# Designing a minibinder for an HxlR family regulator

The target was an HxlR family transcriptional regulator from Catellatospora, possibly a single domain of it.

Target sequence: MSKRMYGQVCPIARSLDVLGERWTLLIVRELLLGPRRFKELLTLLPAMGTNRLAERLQLLERSGVVHRRALPGASDVRAYALTAYGERLRPLLIQLAAWGSELPLDDEIDPGTVRAELIALHLAEQCPPDAAHGPHETYQFQVGDEVFHVSTDDAGVHARSGPAPAPAALVATCDLATFDALTRGTVTPAEAVSSGALTTTGNTGALTRAFEILRHRTPATTA

Starting minibinder: SEEDVQEAKKGMDEEEALKFELKYVLRKLREGKGLSPATRIMLWYSAIVLMRQIREVKERKARQ

A model of the two together, with the target as the first chain:
Amino acid sequence: MSKRMYGQVCPIARSLDVLGERWTLLIVRELLLGPRRFKELLTLLPAMGTNRLAERLQLLERSGVVHRRALPGASDVRAYALTAYGERLRPLLIQLAAWGSELPLDDEIDPGTVRAELIALHLAEQCPPDAAHGPHETYQFQVGDEVFHVSTDDAGVHARSGPAPAPAALVATCDLATFDALTRGTVTPAEAVSSGALTTTGNTGALTRAFEILRHRTPATTA
Amino acid sequence: SEEDVQEAKKGMDEEEALKFELKYVLRKLREGKGLSPATRIMLWYSAIVLMRQIREVKERKARQ
């Protein structure tokens, strides 16, 4: 029997034959933040299990959504990454997040599952193209146990998991509460440094530029 | 207003201030006429971070 679940000609149904299984769109979400090893995906989505992850990745590979590649500097280590075709799912997942943000917050939501790098992903995707016209720079963030980096180039702003691949203009360390406050603008970077809530290496200009990029304007919401 | 929120938080203990801020963010989400999808996602994440902070404060108090 074919592995096609719906067998309909409708392009929505064809898309669901690839993407419609439990966990599959969450795997794609993790790959928006850059290449991931199989074991990293298991750690990020532990309830899925090895068999389901392998089956999902095989289907995504056959469908041209992901491919495997060697990681730089680690000759035997293979990671999964989105192809150019797979990258076209990026705006779809952002729209899915927008739709999901209207679902009720209830007591079944575990706030311990929040991740700063997903906050950064959304901020980067929301950044206007002209806001990235400054120097091409990379800022590394160490937020609780998370390490990620945000880069600017001619194409815009990009959030990726892991340490910066080249020397960062800024390395910023804080907890999640401080990171959220900085992105909301309820505390300035200078205030956070002065209080010890934010520790940085890099120049003051890079600090300012990083949080101007990762700042949502909320003119009436200071708490 | 921003100044009103900061004034109201004076004299609150940590848990009270966090709950006050969460109530404000949830009100903005509920009354969200004119919010862009981008702003809504941001406020949604802020609500979750505040909920996490409140849990951590309660756990700290329970250990004391």

All structures and binding effects here were predicted by computer, not measured.

## The face of the binder's third helix

The first candidate was V5S+S46N. The binder's Val5 had no steady target contact, while its Ser46 hydrogen-bonded to the target's Asp180 and Arg184. Predicted affinity was essentially unaltered, so the starting sequence remained the working design. Ser5 stayed clear of the target, and Asn46 kept the bond to Asp180 but only leaned against Arg184. Either small polar side chain seemed adequate there.

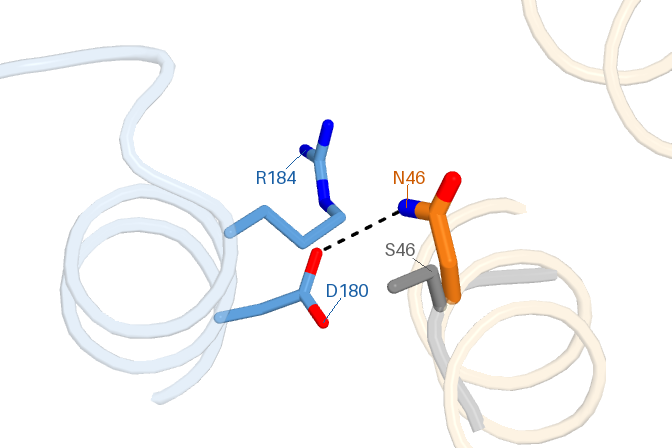
S46N beside the target's Asp180 and Arg184, with the old side chain gray, the new one orange and target residues blue. Here and below, any dashes link polar atoms that lie close in one sampled model; some don't hold up in repeat predictions, and the text doesn't count them.

Next came T39E+I48Y. Thr39 had no lasting contact, and Ile48 rested on the target's Pro111 and Val114. After these changes the binder was predicted to bind more tightly, and this became the working design. Glu39 met the target's Pro219, while Tyr48 reached Leu105 and Ile109 and hydrogen-bonded to the backbone of Asp106. The binder's Tyr45 let go of target Val114. A hydrophobic ring with a polar tip plausibly suited this loop, though either change could have supplied the gain.

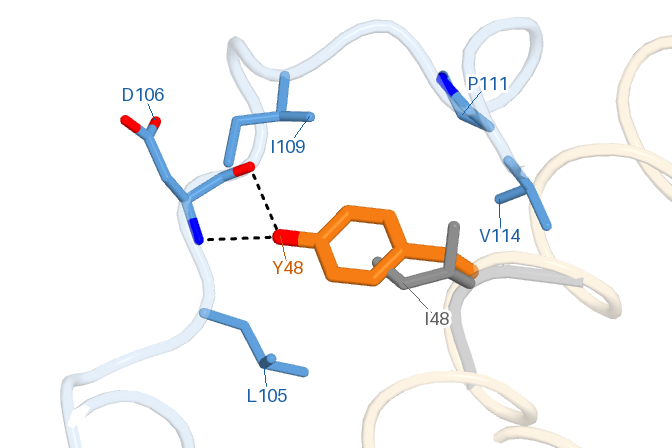
I48Y with the target's Leu105, Asp106, Ile109, Pro111 and Val114.

E2D+M42H changed Glu2, which grazed the target's Arg184 and Thr186, and Met42, which lay against Ile119, Leu123, Gln126 and His216. The predictions left the binder holding on about as tightly, and neither change was kept. Asp2 made no steady contact. His42 gave up target Ile119 and Gln126 but hydrogen-bonded to Thr183 and His216, perhaps an even trade of packing for polar bonds.

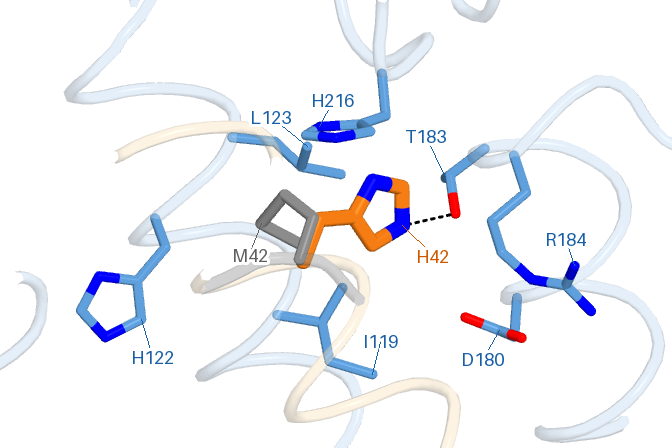
M42H among the target's Ile119, Leu123, Thr183, Arg184 and His216.

In Q6M+E21R+A38V+Y45L, all four original residues touched the target. Gln6 met Thr186, Glu21 formed a salt bridge with Arg184, Ala38 hydrogen-bonded through its backbone to Gln126, and Tyr45 covered Leu118, Ile119 and His122. Interaction was predicted to be disfavored, and the candidate was dropped. Met6 and Arg21 lost contact, Val38 lost the hydrogen bond, and Leu45 reached only target Ile119. Like charges near the target's Arg184 and the missing aromatic ring were both plausible costs.

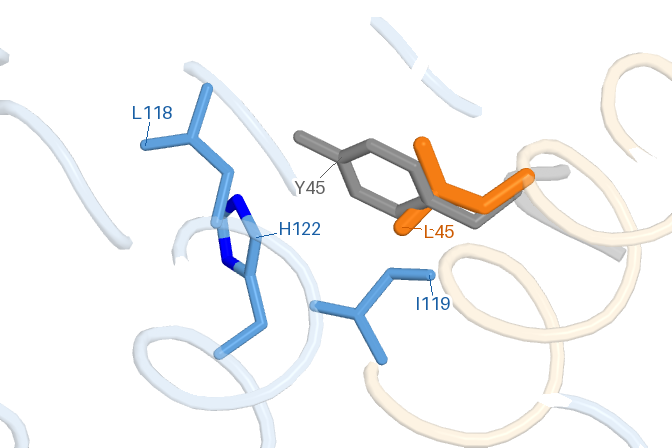
Y45L against the target's Leu118, Ile119 and His122.

## Around the target's Leu105 and Pro111

E2Y+Y48Q+M51F+R55F replaced the peripheral Glu2, the loop-binding Tyr48, Met51 on the target's Pro111, and Arg55, which paired with target Asp110. With these in place, the modelled binder appeared to fall far short of the working design and was set aside. It could not be placed reliably on the target, so no new contacts could be read. Losing both the tyrosine and a salt bridge might have loosened this end of the helix.

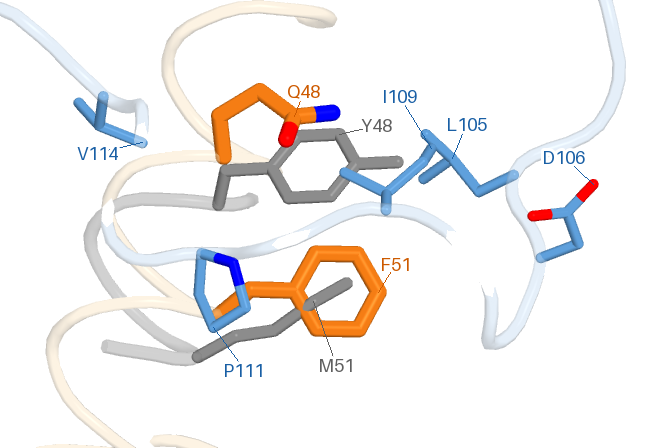
Y48Q+M51F near the target's Leu105, Asp106, Ile109 and Pro111.

F20Y+R52K paired Phe20, which had no steady target contact, with Arg52, which lay on the target's Pro111 and Leu176. Computed affinity was about unchanged, and the working design stood. Tyr20 also stayed off the target, while Lys52 kept both contacts and added Gly112. Lysine's long, flexible chain apparently did the same job as arginine's.

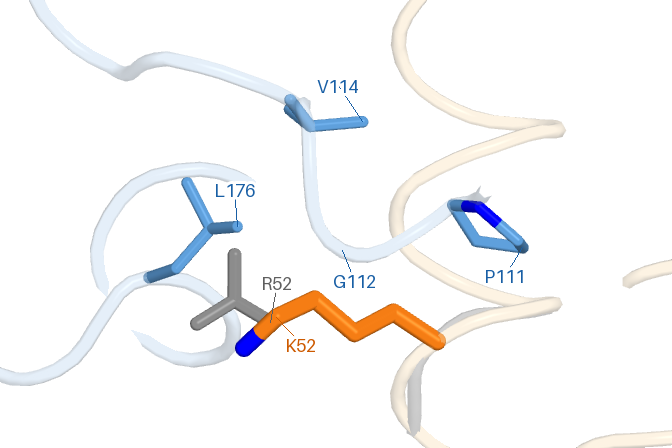
R52K beside the target's Pro111, Gly112 and Leu176.

A38G+I41M+W44F+Y48E ran along the third helix. Ala38 bonded to the target's Gln126, Ile41 sat against Ala97, Ala98 and His122, Trp44 covered Ser101 and Leu105, and Tyr48 held the neighboring loop. Afterward the binder was expected to bind far more loosely, and nothing was kept. No trustworthy arrangement of the complex emerged, leaving the cause uncertain. One suspect was Glu48, which swapped a ring for a negative charge near an already acidic loop.

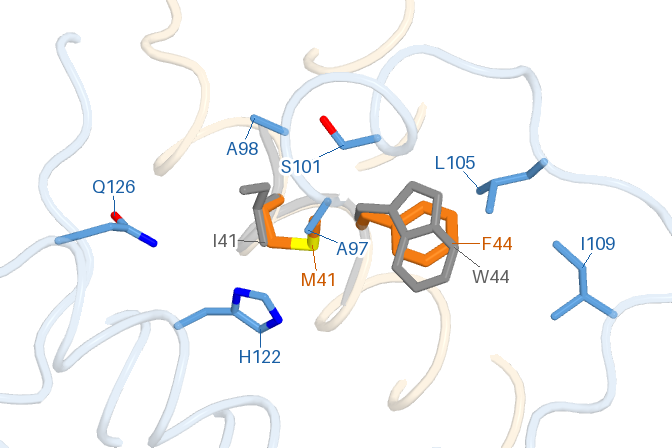
I41M+W44F with the target's Ala97, Ala98, Ser101, Leu105 and His122.

## The contacts with target Arg184 and Gln126

E21L+L43V changed Glu21, the salt-bridge partner of the target's Arg184, and Leu43, which made no stable target contact. This was predicted to leave the binder attached less tightly, and it was rejected. Neither new side chain held the target. The binder's Leu26 and Leu29 settled onto target Leu105, while Tyr48 traded Ile109 for Val114. The missing salt bridge was the simplest explanation, although Val43 might also have unsettled the binder's fold.

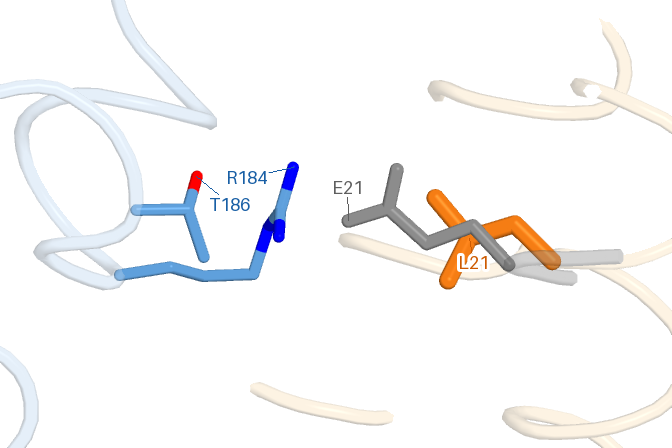
E21L near the target's Arg184 and Thr186.

K19R+A38R+E39T+Y48I altered Lys19, which was clear of the target, and Ala38 at target Gln126. It also returned Glu39, on target Pro219, and Tyr48, on the Leu105 loop, to their starting identities. Under this variant, modelled interaction was disfavored, so the working design stayed. Arg19 remained unengaged, but Arg38 hydrogen-bonded to the target backbone at Leu123, Gln126, Ile213 and Arg215. Thr39 touched target His216, and Ile48 went back to Pro111 and Val114. The arginine's new bonds apparently did not make up for undoing the earlier gain.

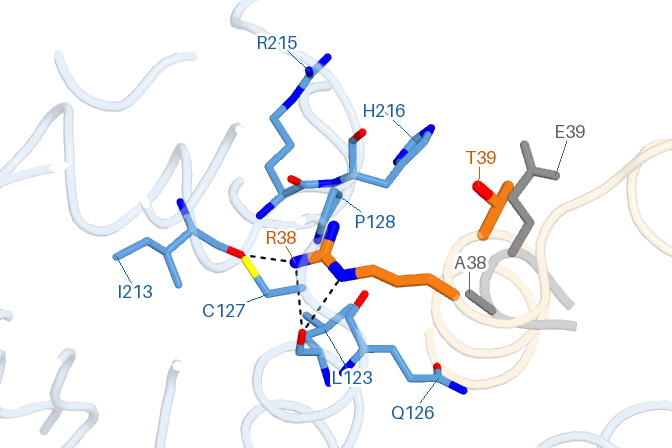
A38R+E39T with the target's Leu123, Gln126, Ile213, Arg215 and His216.

## The binder's first helix and the central interface

D4E+R52K combined Asp4, which had no regular partner, with Arg52 on the target's Pro111 and Leu176. With both changes in place, the modelled binder appeared to match the working design and did not replace it. Glu4 found no partner, and Lys52 again added target Gly112, suggesting that this extra contact counted for little.

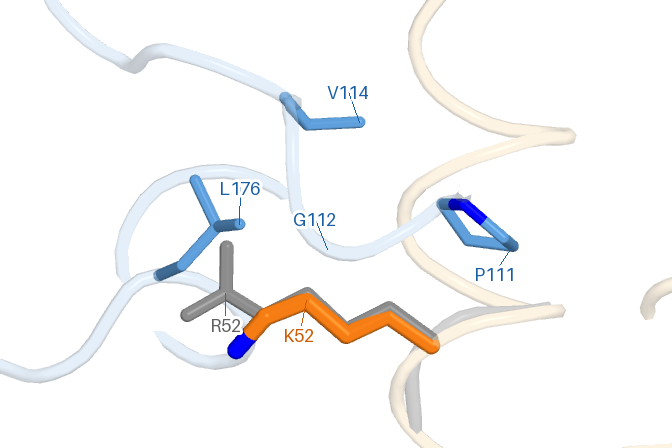
R52K with the target's Pro111, Gly112, Val114 and Leu176.

E3R+M42D+Y45Q+Q53N involved the unengaged Glu3, Met42 and Tyr45 on the target helix bearing Ile119, and Gln53 on target Ala177. Predicted affinity was severely compromised, and the candidate was discarded. Arg3 stayed free and Asn53 kept its contact. However, Asp42 only brushed target Leu123 and Gln126, Gln45 reached just Ile119, and the binder's Ala38 lost its hydrogen bond. Smaller, more polar side chains probably left this largely hydrophobic patch poorly covered.

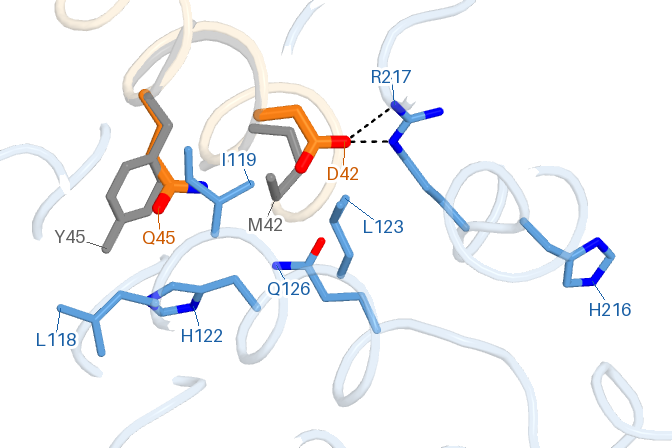
M42D+Y45Q facing the target's Leu118, Ile119, His122, Leu123 and Gln126.

E3K+E21L+A47S+Y48K changed Glu3 again, along with Glu21 at the target's Arg184, Ala47 at the edge of Leu105, and Tyr48 on the same loop. The resulting binder was predicted to bind much more weakly and was not retained. Lys3 and Ser47 made no steady contacts, and Leu21 only grazed target Arg184. Lys48 still bonded to the target's Asp106 backbone but lay on Pro111 and Val114. That bond was seemingly not enough once the ring and the salt bridge were gone.

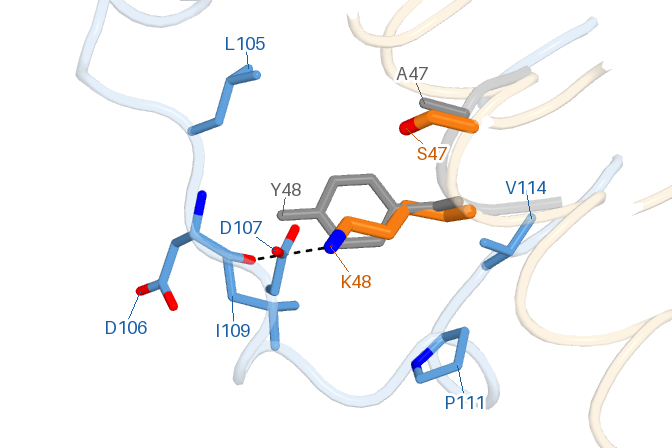
Y48K+A47S near the target's Leu105, Asp106, Pro111 and Val114.

E2D+E3R concerned only the binder's tip, where Glu2 skimmed the target's Arg184 and Thr186 and Glu3 had no partner. It was expected to leave binding about as tight, and neither change was adopted. Neither new residue engaged the target, which suggested that E3R had contributed little to the earlier loss with E3R+M42D+Y45Q+Q53N.

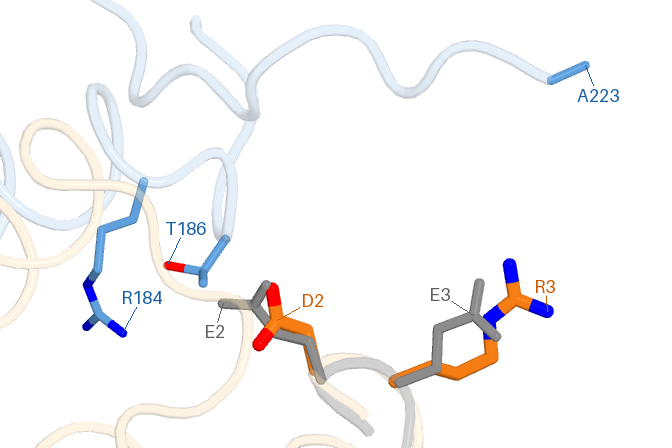
E2D+E3R with the target's Arg184, Thr186 and Ala223.

## The flanks at target Ser101 and Asp180

R40Y+S46N replaced Arg40, which lay along the target's Ser101 and Glu102, and Ser46, bonded to Asp180. Interaction was predicted to be strongly disfavored, and the pair was dropped. Tyr40 touched only target Glu102, while Asn46 kept the bond to Asp180. Since S46N had been tolerated in the starting design, R40Y was the likelier cause, perhaps because it removed a positive charge beside a target glutamate.

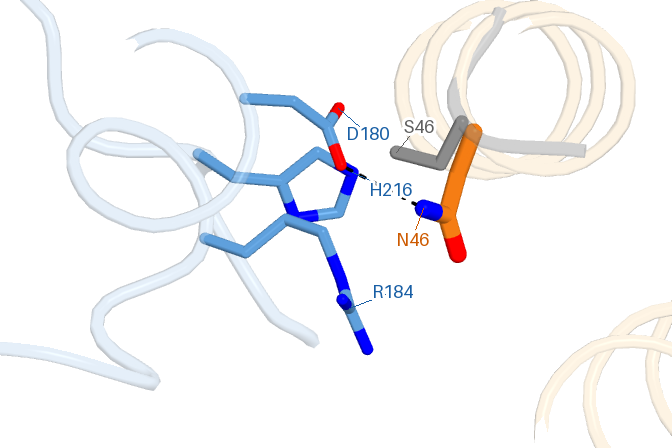
S46N with the target's Asp180, Arg184 and His216.

In V25D+G34M+S46Y+A47E, Val25 had lightly touched the target's Arg184 and Ala47 its Leu105. Gly34 lay in a loop without target contacts, and Ser46 bonded to target Asp180. This binder was predicted to underperform the working design by a wide margin and was abandoned. Asp25 and Met34 made no steady contact, Glu47 pressed on target Leu105, and Tyr46 lay on Arg184 without bonding to Asp180. The binder's Glu21 also lost its salt bridge. The bulky tyrosine may have disrupted this polar cluster, though the other changes could have strained the fold.

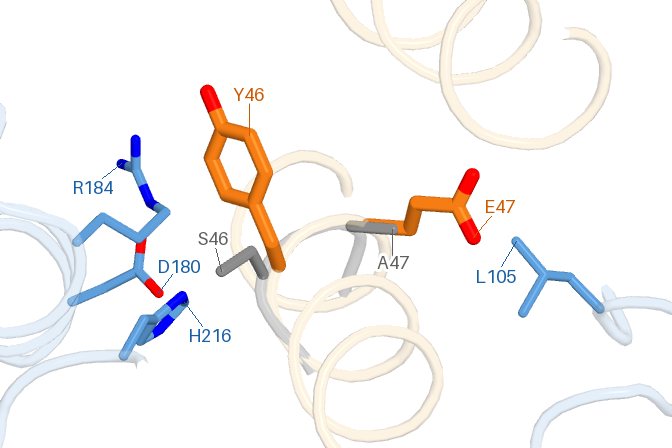
S46Y+A47E with the target's Leu105, Asp180 and Arg184.

L26K+A38G+W44N+R52K changed Leu26, at the fringe of the target's Leu105, Ala38 at Gln126, Trp44 over Ser101 and Leu105, and Arg52 on Pro111 and Leu176. Predicted affinity improved, and this became the working design. Gly38 kept the backbone bond, Lys52 added target Gly112, and Asn44 hydrogen-bonded to the target's Ser101 backbone. The binder's Lys26, Leu29, Ala47 and Met51 all closed around target Leu105, although Tyr48 lost Ile109. Removing the large tryptophan may have made room for them, but no candidate tested that change alone.

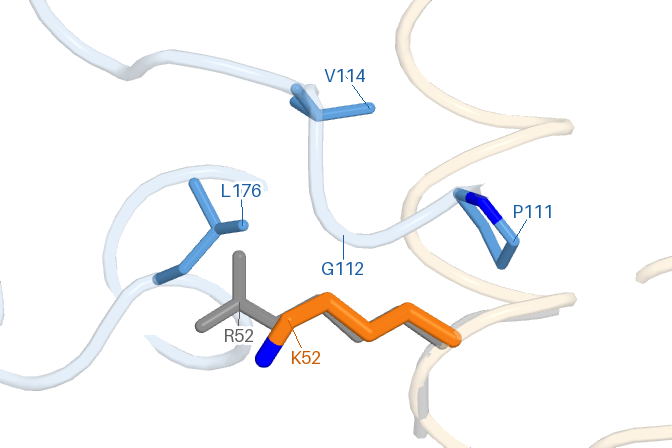
R52K next to the target's Pro111, Gly112 and Leu176.

## What this target wants from a binder

The best design overall carried L26K+A38G+T39E+W44N+I48Y+R52K. It had a confidently modelled interface and was predicted to bind far better than the start.

Final sequence: SEEDVQEAKKGMDEEEALKFELKYVKRKLREGKGLSPGERIMLNYSAYVLMKQIREVKERKARQ

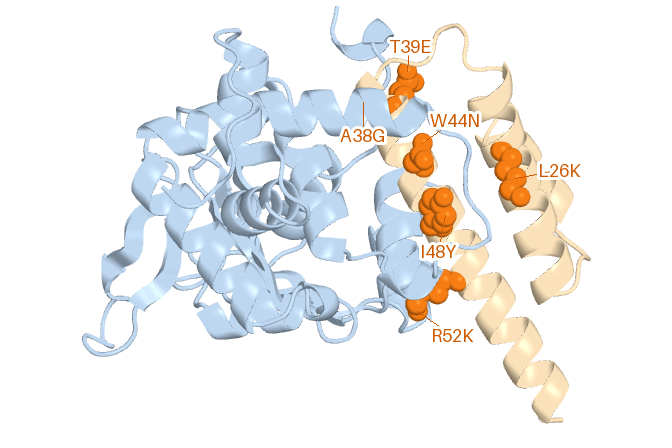
The whole final complex, with the target pale blue, the binder pale orange and side chains that differ from the start as orange spheres.

The predictions favored a third helix with substantial side chains at its center. Ile41, Met42 and Tyr45 covered the target around Ile119, His122 and Leu123, with histidine tolerated at 42. Tyr48 combined packing on target Leu105 with a bond to the Asp106 backbone, and every candidate that replaced it fared worse. The best design also had a small polar residue at 44, several side chains around target Leu105, and Glu39 beside target Pro219.

Around that center, the predictions favored Glu21 facing the target's Arg184, Arg40 near Glu102 and Arg55 facing Asp110. Binder position 46 suited serine or asparagine, 52 took arginine or lysine, and alanine or glycine at 38 allowed the backbone bond to target Gln126.

They argued against removing those charge pairings, putting aspartate at 42, shrinking 45 or adding bulk at 46. Because changes always came in groups, each of these preferences remained an inference.